# Reshaping a helical minibinder for a staphylococcal DUF2316 protein

The starting design was a 93-residue minibinder that laid its first helix across the helices and a connecting loop of its target, a DUF2316 family protein from Staphylococcus. All structures and binding changes described here are computational predictions, not experimental observations.

Target sequence: MLLTELQLQTTRHELHAHFEDATLSLEALATQLETSPKEARDILNMNMSHMNETLFYKRLQSLIELLNNNITQNGGTPKPYTYIHQIKMT

Starting binder: SRRARRLRELDELFRSFVEVAIDFFLQDVQRIEGPTEADADRAVDAFAAELEKLLRKFAPKVTPALARKQRRVARRALRELRRQLRAYLRRVA

Predicted structure:
């Protein structure tokens, strides 16, 4: 999935807004993802420089699911992402 | 106590948001071809505006003492971003 720089910037803002609404610390998010705080931060910032693209988007989907679950647990409603759609596996 | 635990949780959240945001603005400059001091200054100004929004978000949820601590954390974060951007510009010059 190739996104333009503007689409990446928009996606980063959306991830940050969801991260804030999830009321989950970076350490807690990393623990739930079973990864380091650095990797969790890279994903939240759409930084792909340390992962191949396929693996990155797989981990991004896991992170988005965790954020949505925590937002729902907080009594909120997750907002949709503009350019990131769940990739349907066939 | 329950209130003390809640204040520690709010402080942890604030610090997490600051940590993610500082990396975000550093990355923004690192994506620029041939970045300049003006690019770094704009990123620092944007980060300062974001930090003000975060401080306003947390202010009604915390004590005045914690709000003052969070303001100090924000000031340190601004200095750290400026320091990292200056180092980065020197490396790519």
């Amino acid at each position: 999935m190739l996104l333009t720089e503007l689409q990446l910037q928009t996606t980063r803002h959306e991830l940050h807004a969801h991260f804030e609404d999830a009321t989950l610390s970076l350490e807690a998010l990393a623990t739930q993802l079973e990864t380091s705080p650095k990797e969790a931060r890279d994903i939240l910032n759409m930084n792909m420089s340390h992962m191949n693209e396929t693996l990155f988007y797989k981990r991004l989907q896991s992170l988005i699911e965790l954020l949505n679950n925590n937002i729902t647990q907080n009594g909120g409603t997750p907002k949709p992402y503009t350019y990131i759609h769940q990739i349907k596996m066939t | 106590s329950r209130r003390a635990r809640r204040l520690r949780e709010l402080d942890e959240l604030f610090r997490s948001f600051v940590e993610v945001a500082i990396d975000f603005f550093l990355q923004d400059v690192q994506r620029i071809e041939g970045p300049t001091e003006a690019d770094a200054d704009r990123a620092v100004d944007a980060f300062a505006a974001e930090l003000e929004k975060l401080l306003r978000k947390f202010a009604p949820k915390v004590t005045p003492a914690l709000a003052r601590k969070q303001r100090r954390v924000a000031r340190r974060a601004l200095r750290e971003l400026r320091r990292q951007l200056r180092a980065y510009l020197r490396r790519v010059a």

At one end of that helix, binder Glu12, Leu13 and Ser16 met target residues Thr23 to Leu26. In the middle, binder Phe17 and Val20 shared target Phe19, while Glu19 and Asp23 paired with target Arg41. Farther along, binder Phe24 and Asp28 engaged target Arg12. From the second helix, binder Lys57 reached target Glu20.

Each variant was built from the best design so far, the reference, and compared with it. All substitutions were in the binder.

## Val20→Tyr and Lys57→Arg

The first variant put tyrosine in place of Val20, which nestled against target Phe19, Leu26 and Leu44, and arginine in place of Lys57, which formed a salt bridge with target Glu20. The pair was predicted to impair binding severely. No reliable complex emerged. The bulky ring may not have fitted, although this variant alone could not separate the two substitutions.

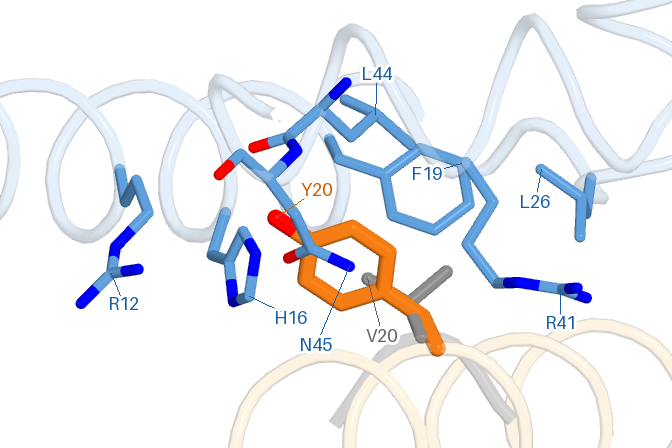
Val20→Tyr overlaid on the reference pose, with the old side chain gray, the new one orange, and target residues including Phe19, Leu26 and Leu44 blue. Dashes in these pictures mark polar contacts in a single prediction; the text goes by what most predictions agree on, which may be fewer bonds.

## Asp23→Glu

Binder Asp23, here lengthened to glutamate, had paired with target Arg41 and hydrogen-bonded to target Asn45. Predicted binding was essentially unchanged, and the reference stayed. Glu23 still leaned on Arg41 but lost both polar links. It also escaped the nearby negative charge of target Asp42, which may have offset the loss.

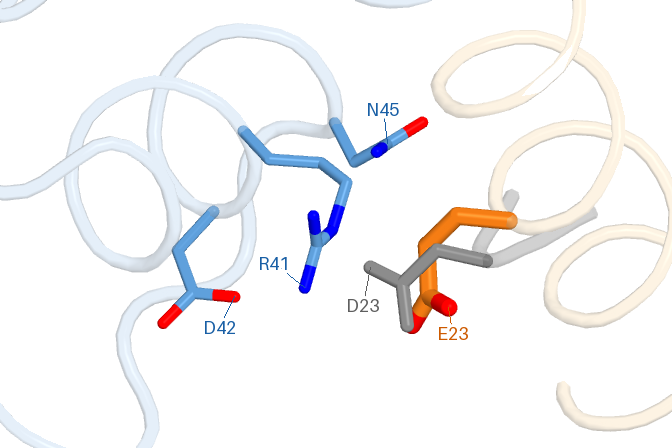
Asp23→Glu beside target Arg41, Asp42 and Asn45.

## Glu12→Pro and Phe24→His

Proline replaced Glu12, a hydrogen-bond partner of target Ser25, and histidine replaced Phe24, which rested on target Arg12 and His13. This was computed to be highly unfavorable, and the binder could not be placed with confidence. Proline tends to disrupt helices and histidine offers less nonpolar surface than phenylalanine, so either could have contributed.

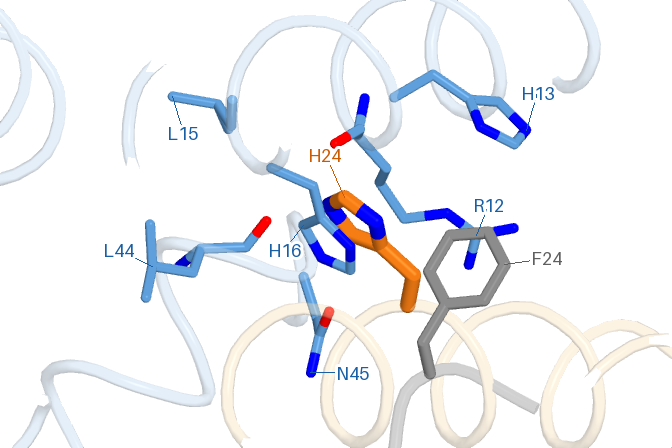
Phe24→His overlaid on the reference pose, near target Arg12, His13 and His16.

## Asp28→Glu and Lys53→Arg

Both substitutions preserved charge. Asp28 had formed a salt bridge with target Arg12, while Lys53, on the second helix, had no lasting partner. Together they were predicted to improve binding greatly, and both entered the reference.

Arg53 now formed a salt bridge with target Glu20, whereas Glu28 only brushed target Gln9 and Arg12. Arginine's long reach and broad charged tip suit a carboxylate, making the new bridge a plausible explanation, but neither substitution was tried alone.

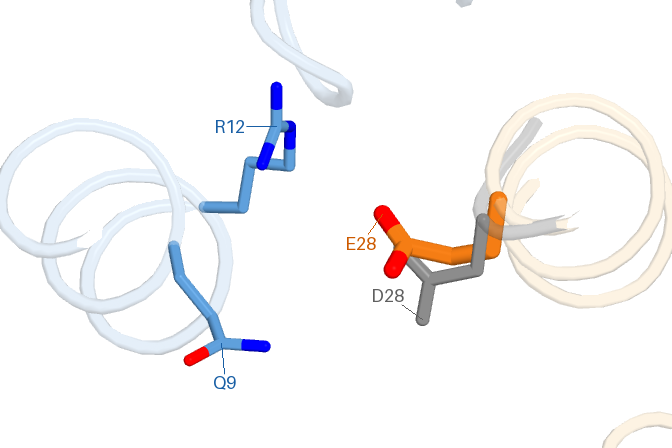
Asp28→Glu with target Gln9 and Arg12.

## Val20→Tyr

Tyrosine next replaced Val20 on its own. In this reference the valine touched target His16 and Phe19, and its backbone hydrogen-bonded to target Asn45. The substitution was computed to be strongly unfavorable, leaving no dependable pose. Tyrosine was therefore enough to disrupt the modelled interface, probably because its rigid ring needed more room than the site offered.

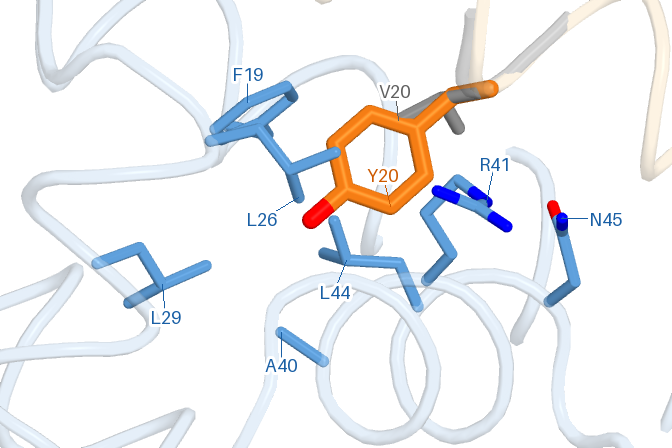
Val20→Tyr overlaid on the reference pose, among target Phe19, Leu26, Leu29, Ala40 and Leu44.

## Phe25→His and Gln70→Leu

Neither Phe25 on the first helix nor Gln70 on the third had consistently touched the target. Changing them to histidine and leucine was predicted to improve binding, and this variant became the reference.

His25 only grazed target His16, and Leu70 found no partner. Elsewhere, binder Val20 regained target Leu26, the backbone of binder Phe24 bonded to target Arg12, and binder Gln27 settled against target Asn45, while some other contacts lapsed. A subtle reseating of the helix may have helped; the new side chains' own contacts did not explain the gain.

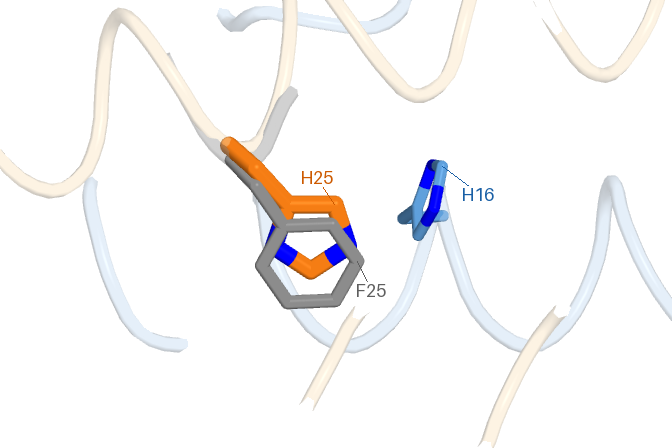
Phe25→His near target His16, with the earlier binder overlaid on the new pose.

## Val20→Tyr and Glu28→Gln

Val20 now lay against target Phe19 and Leu26, while Glu28 paired with target Arg12 and hydrogen-bonded to target His13. Substituting tyrosine and glutamine was predicted to impair binding sharply. No trustworthy arrangement was found. Since tyrosine alone had done the same, little could be learned about removing the charge at position 28.

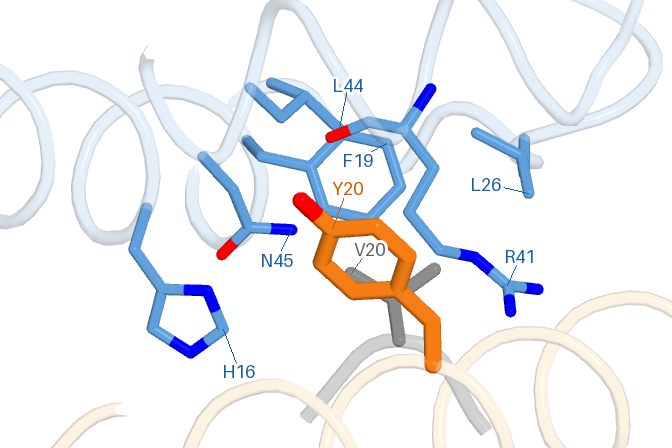
Val20→Tyr overlaid on the reference pose, beside target His16, Phe19 and Leu26.

## Glu19→Asn and Asp23→Arg

This variant neutralized binder Glu19, which skimmed target Arg41, and reversed the charge of Asp23, which touched target Arg41 and Asn45. The combination was computed to be very unfavorable. The binder took a different pose in which neither new residue held a contact. Presenting a positive charge to Arg41 in place of two acids probably turned attraction into repulsion.

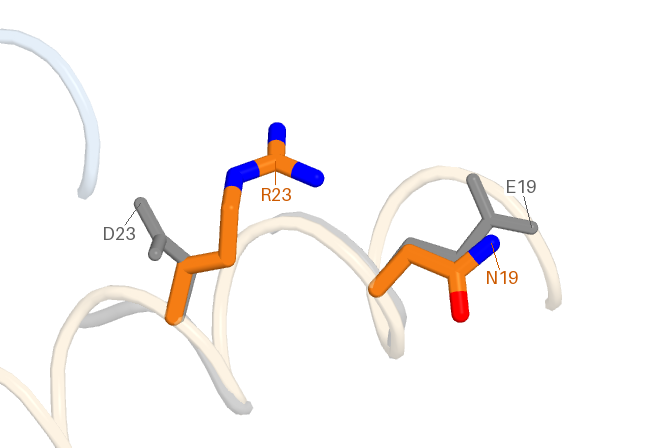
Glu19→Asn and Asp23→Arg, with the earlier binder overlaid on the new pose and no target residue near enough to draw.

## Val20→Gln and Phe24→Asp

Polar side chains replaced Val20, which met target Phe19 and Leu26, and Phe24, which covered target Arg12, His13 and His16. Binding was predicted to be greatly impaired. In an altered pose, Gln20 touched target Glu14 and Asp24 hydrogen-bonded to target His13. The loss of nonpolar surface likely removed what had held the helix in register.

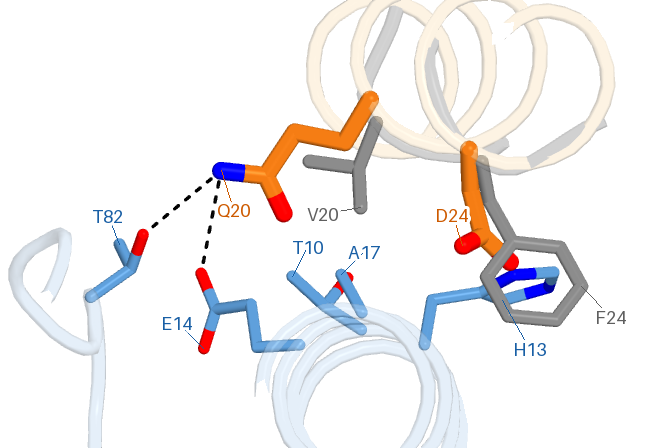
Val20→Gln and Phe24→Asp near target Thr10, His13 and Glu14, with the earlier binder overlaid on the new pose.

## Phe17→Val and Arg31→Asp

Valine replaced Phe17, which lay on target Phe19 and Glu20. Aspartate replaced Arg31, which bonded to target Glu5 and Gln9 but sat near the like charge of target Arg12. The result was computed to be unfavorable. Asp31 gained a salt bridge with Arg12, yet Val17 scarcely reached Phe19, and binder Asp23 lost its bond to target Asn45. The new bridge apparently could not repay the losses.

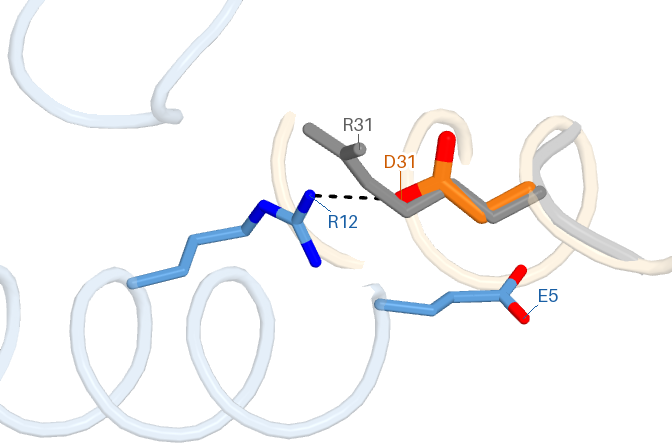
Arg31→Asp with target Glu5 and Arg12, the earlier binder overlaid on the new pose.

## Val20→Ile and Glu50→Thr

Val20, against target Phe19 and Leu26, grew by one carbon, and Glu50, hydrogen-bonded to target His16, became threonine. These substitutions were predicted to impair binding markedly. Ile20 touched target His16, Phe19 and Leu44, Thr50 had no stable contact, and binder Glu28 lost its salt bridge with target Arg12. The larger branched side chain may have nudged the helix, though the missing bond to His16 could also have mattered.

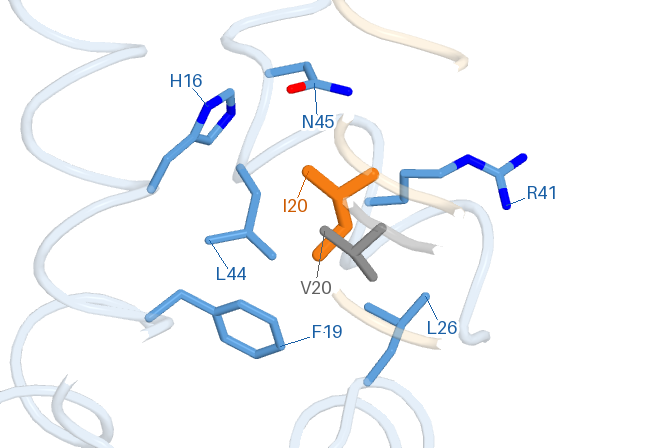
Val20→Ile among target His16, Phe19, Leu26 and Leu44.

## Val20→His

Histidine alone took the place of Val20 beside target Phe19 and Leu26. It was computed to be unfavorable. The binder shifted to another pose, with His20 against target Thr10. As with tyrosine, a rigid ring bearing polar atoms seemed ill suited to this nonpolar patch.

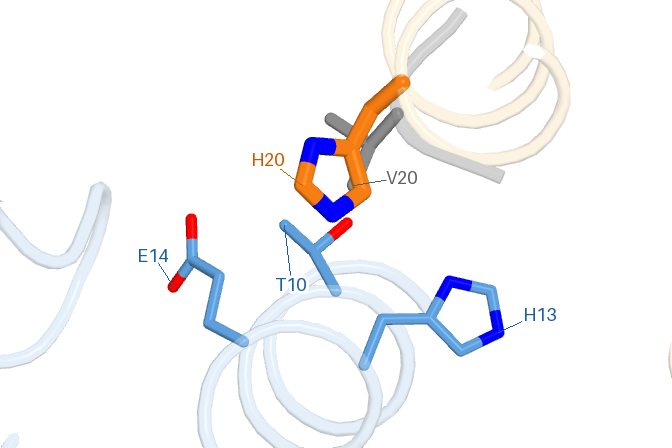
Val20→His near target Thr10, His13 and Glu14, with the earlier binder overlaid on the new pose.

## Val20→Ile and Gln27→Tyr

Isoleucine again replaced Val20 at target Phe19 and Leu26, now with tyrosine replacing Gln27, which rested on target Asn45. A large impairment of binding was predicted. Ile20 reached target His16, Phe19, Arg41 and Leu44, and Tyr27 met target Arg12 and Asn47, but binder Asp23, Phe24 and Glu28 lost hydrogen bonds. Extra bulk may have displaced those polar links. Both isoleucine variants fared poorly, casting suspicion on that residue without isolating it.

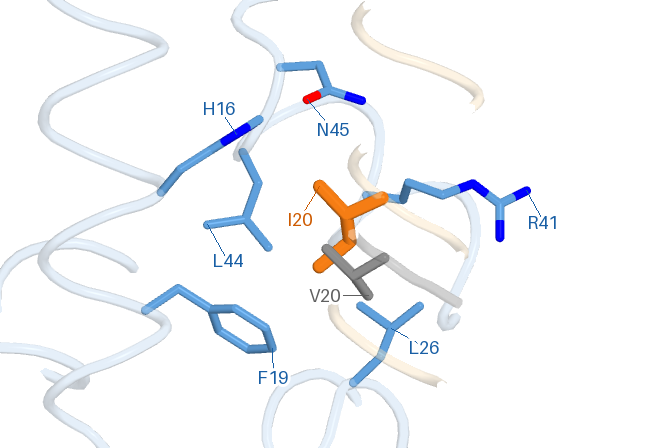
Val20→Ile with target His16, Phe19, Arg41 and Leu44.

## Phe17→Lys

Binder Phe17, whose ring lay against target Phe19 and Glu20, became lysine. This single substitution was computed to be favorable and was carried into the reference.

Lys17 kept contact with target Phe19 and added hydrogen bonds to the backbone of target Phe19, Ala22 and Leu24. Where a helix ends in a loop, carbonyl oxygens are often left available to a donor. Lysine probably served both needs here, its carbon chain lying along Phe19 and its charged tip capping those oxygens.

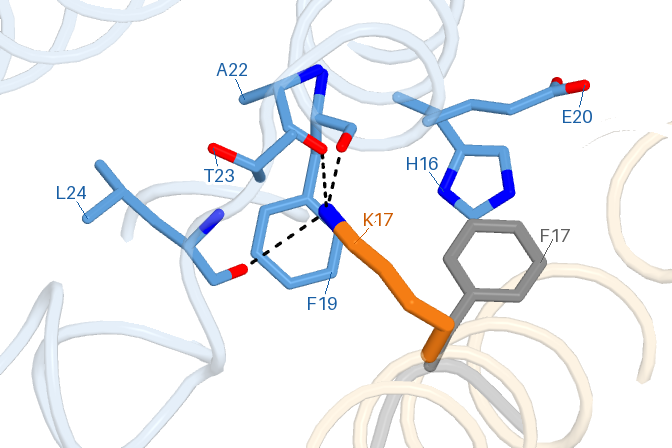
Phe17→Lys beside target Phe19, Glu20, Ala22 and Leu24.

## Val20→Met

Methionine then replaced Val20, still seated on target Phe19 and Leu26. The change was computed to be roughly neutral and was not kept. Met20 preserved both contacts and also reached target Arg41, whose salt bridge passed from binder Glu19 to Asp23. Size alone thus did not govern this site: a flexible, unbranched chain could presumably bend to fit.

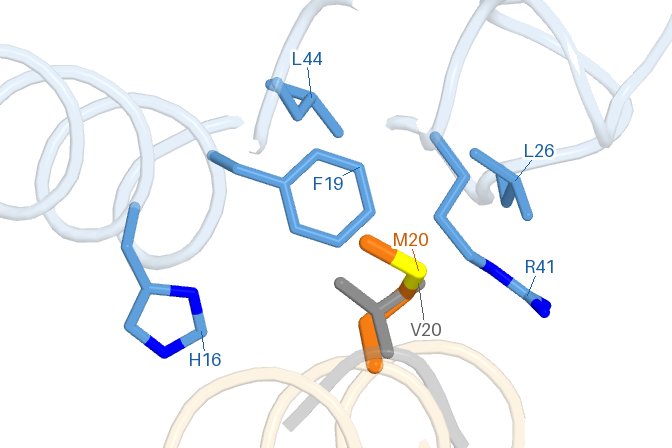
Val20→Met among target Phe19, Leu26 and Arg41.

## Glu28→Ser and Glu50→Gln

Two binder acids became neutral. Glu28 had bonded to target Arg12 and His13, and Glu50 to target His16, close to the negative charge of target Glu20. Predicted binding hardly moved, so the reference stood. Ser28 hydrogen-bonded to Arg12 and Gln50 to Glu20. Those bonds, with less charge repulsion, may have balanced what was given up.

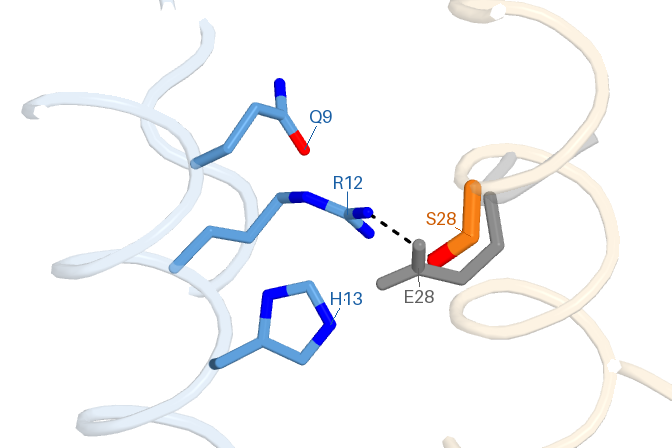
Glu28→Ser with target Gln9, Arg12 and His13.

## Val20→Leu and Arg53→Lys

Leucine replaced Val20 at target Phe19 and Leu26, while Arg53, paired with target Glu20, reverted to lysine. The variant was predicted to impair binding. Leu20 touched target Phe19 and Leu44, Lys53 made only glancing contact with Glu20, and binder Lys17 lost its bond to the backbone of target Leu24. The missing salt bridge, the altered packing or both could have been responsible.

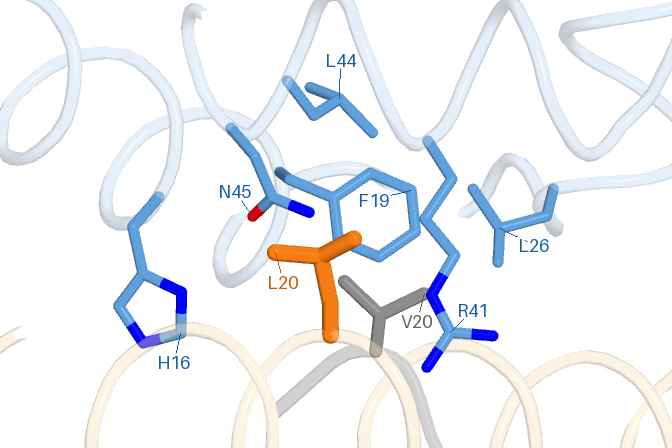
Val20→Leu among target Phe19, Leu26 and Leu44.

## Phe17→Lys, Phe25→His, Asp28→Glu, Lys53→Arg and Gln70→Leu together

The best design overall carried these five substitutions, which together were predicted to improve binding greatly over the start, with a confidently modelled interface.

Final binder: SRRARRLRELDELFRSKVEVAIDFHLQEVQRIEGPTEADADRAVDAFAAELERLLRKFAPKVTPALARKLRRVARRALRELRRQLRAYLRRVA

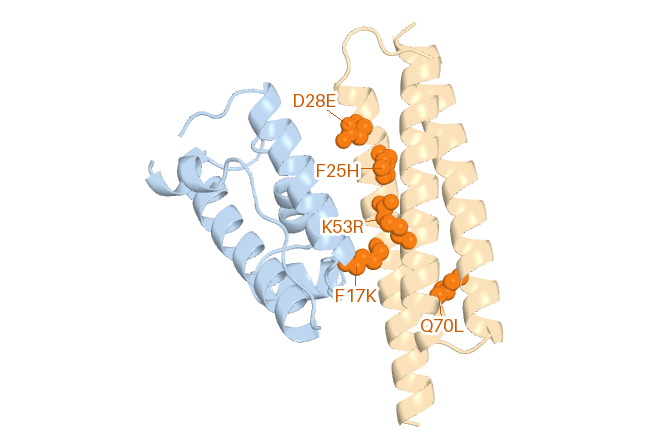
The final complex, with the target pale blue, the binder pale orange and the side chains that differ from the start as orange spheres.

The predictions favored a helix seated by nonpolar side chains: binder Leu13 on the target loop, compact Val20 on target Phe19 and Leu26, and Phe24 across target Arg12, His13 and His16. Methionine was tolerated at position 20. At position 17, lysine, able to reach the target backbone, was preferred to phenylalanine.

Around that core, they favored complementary charges: acids at binder positions 19 and 23 facing target Arg41, and binder Arg53 and Lys57 facing target Glu20 and Asp21. Binder positions 28 and 50 accepted either glutamates or, changed together, neutral hydrogen-bonding residues. Binder His25 and Leu70 helped as a pair, for unclear reasons.

The clearest thing to avoid was tyrosine or histidine at position 20. On the evidence of paired substitutions only, the predictions also disfavored isoleucine, leucine or glutamine there, proline in the first helix, polar replacements for Phe24, and a positive charge opposite target Arg41.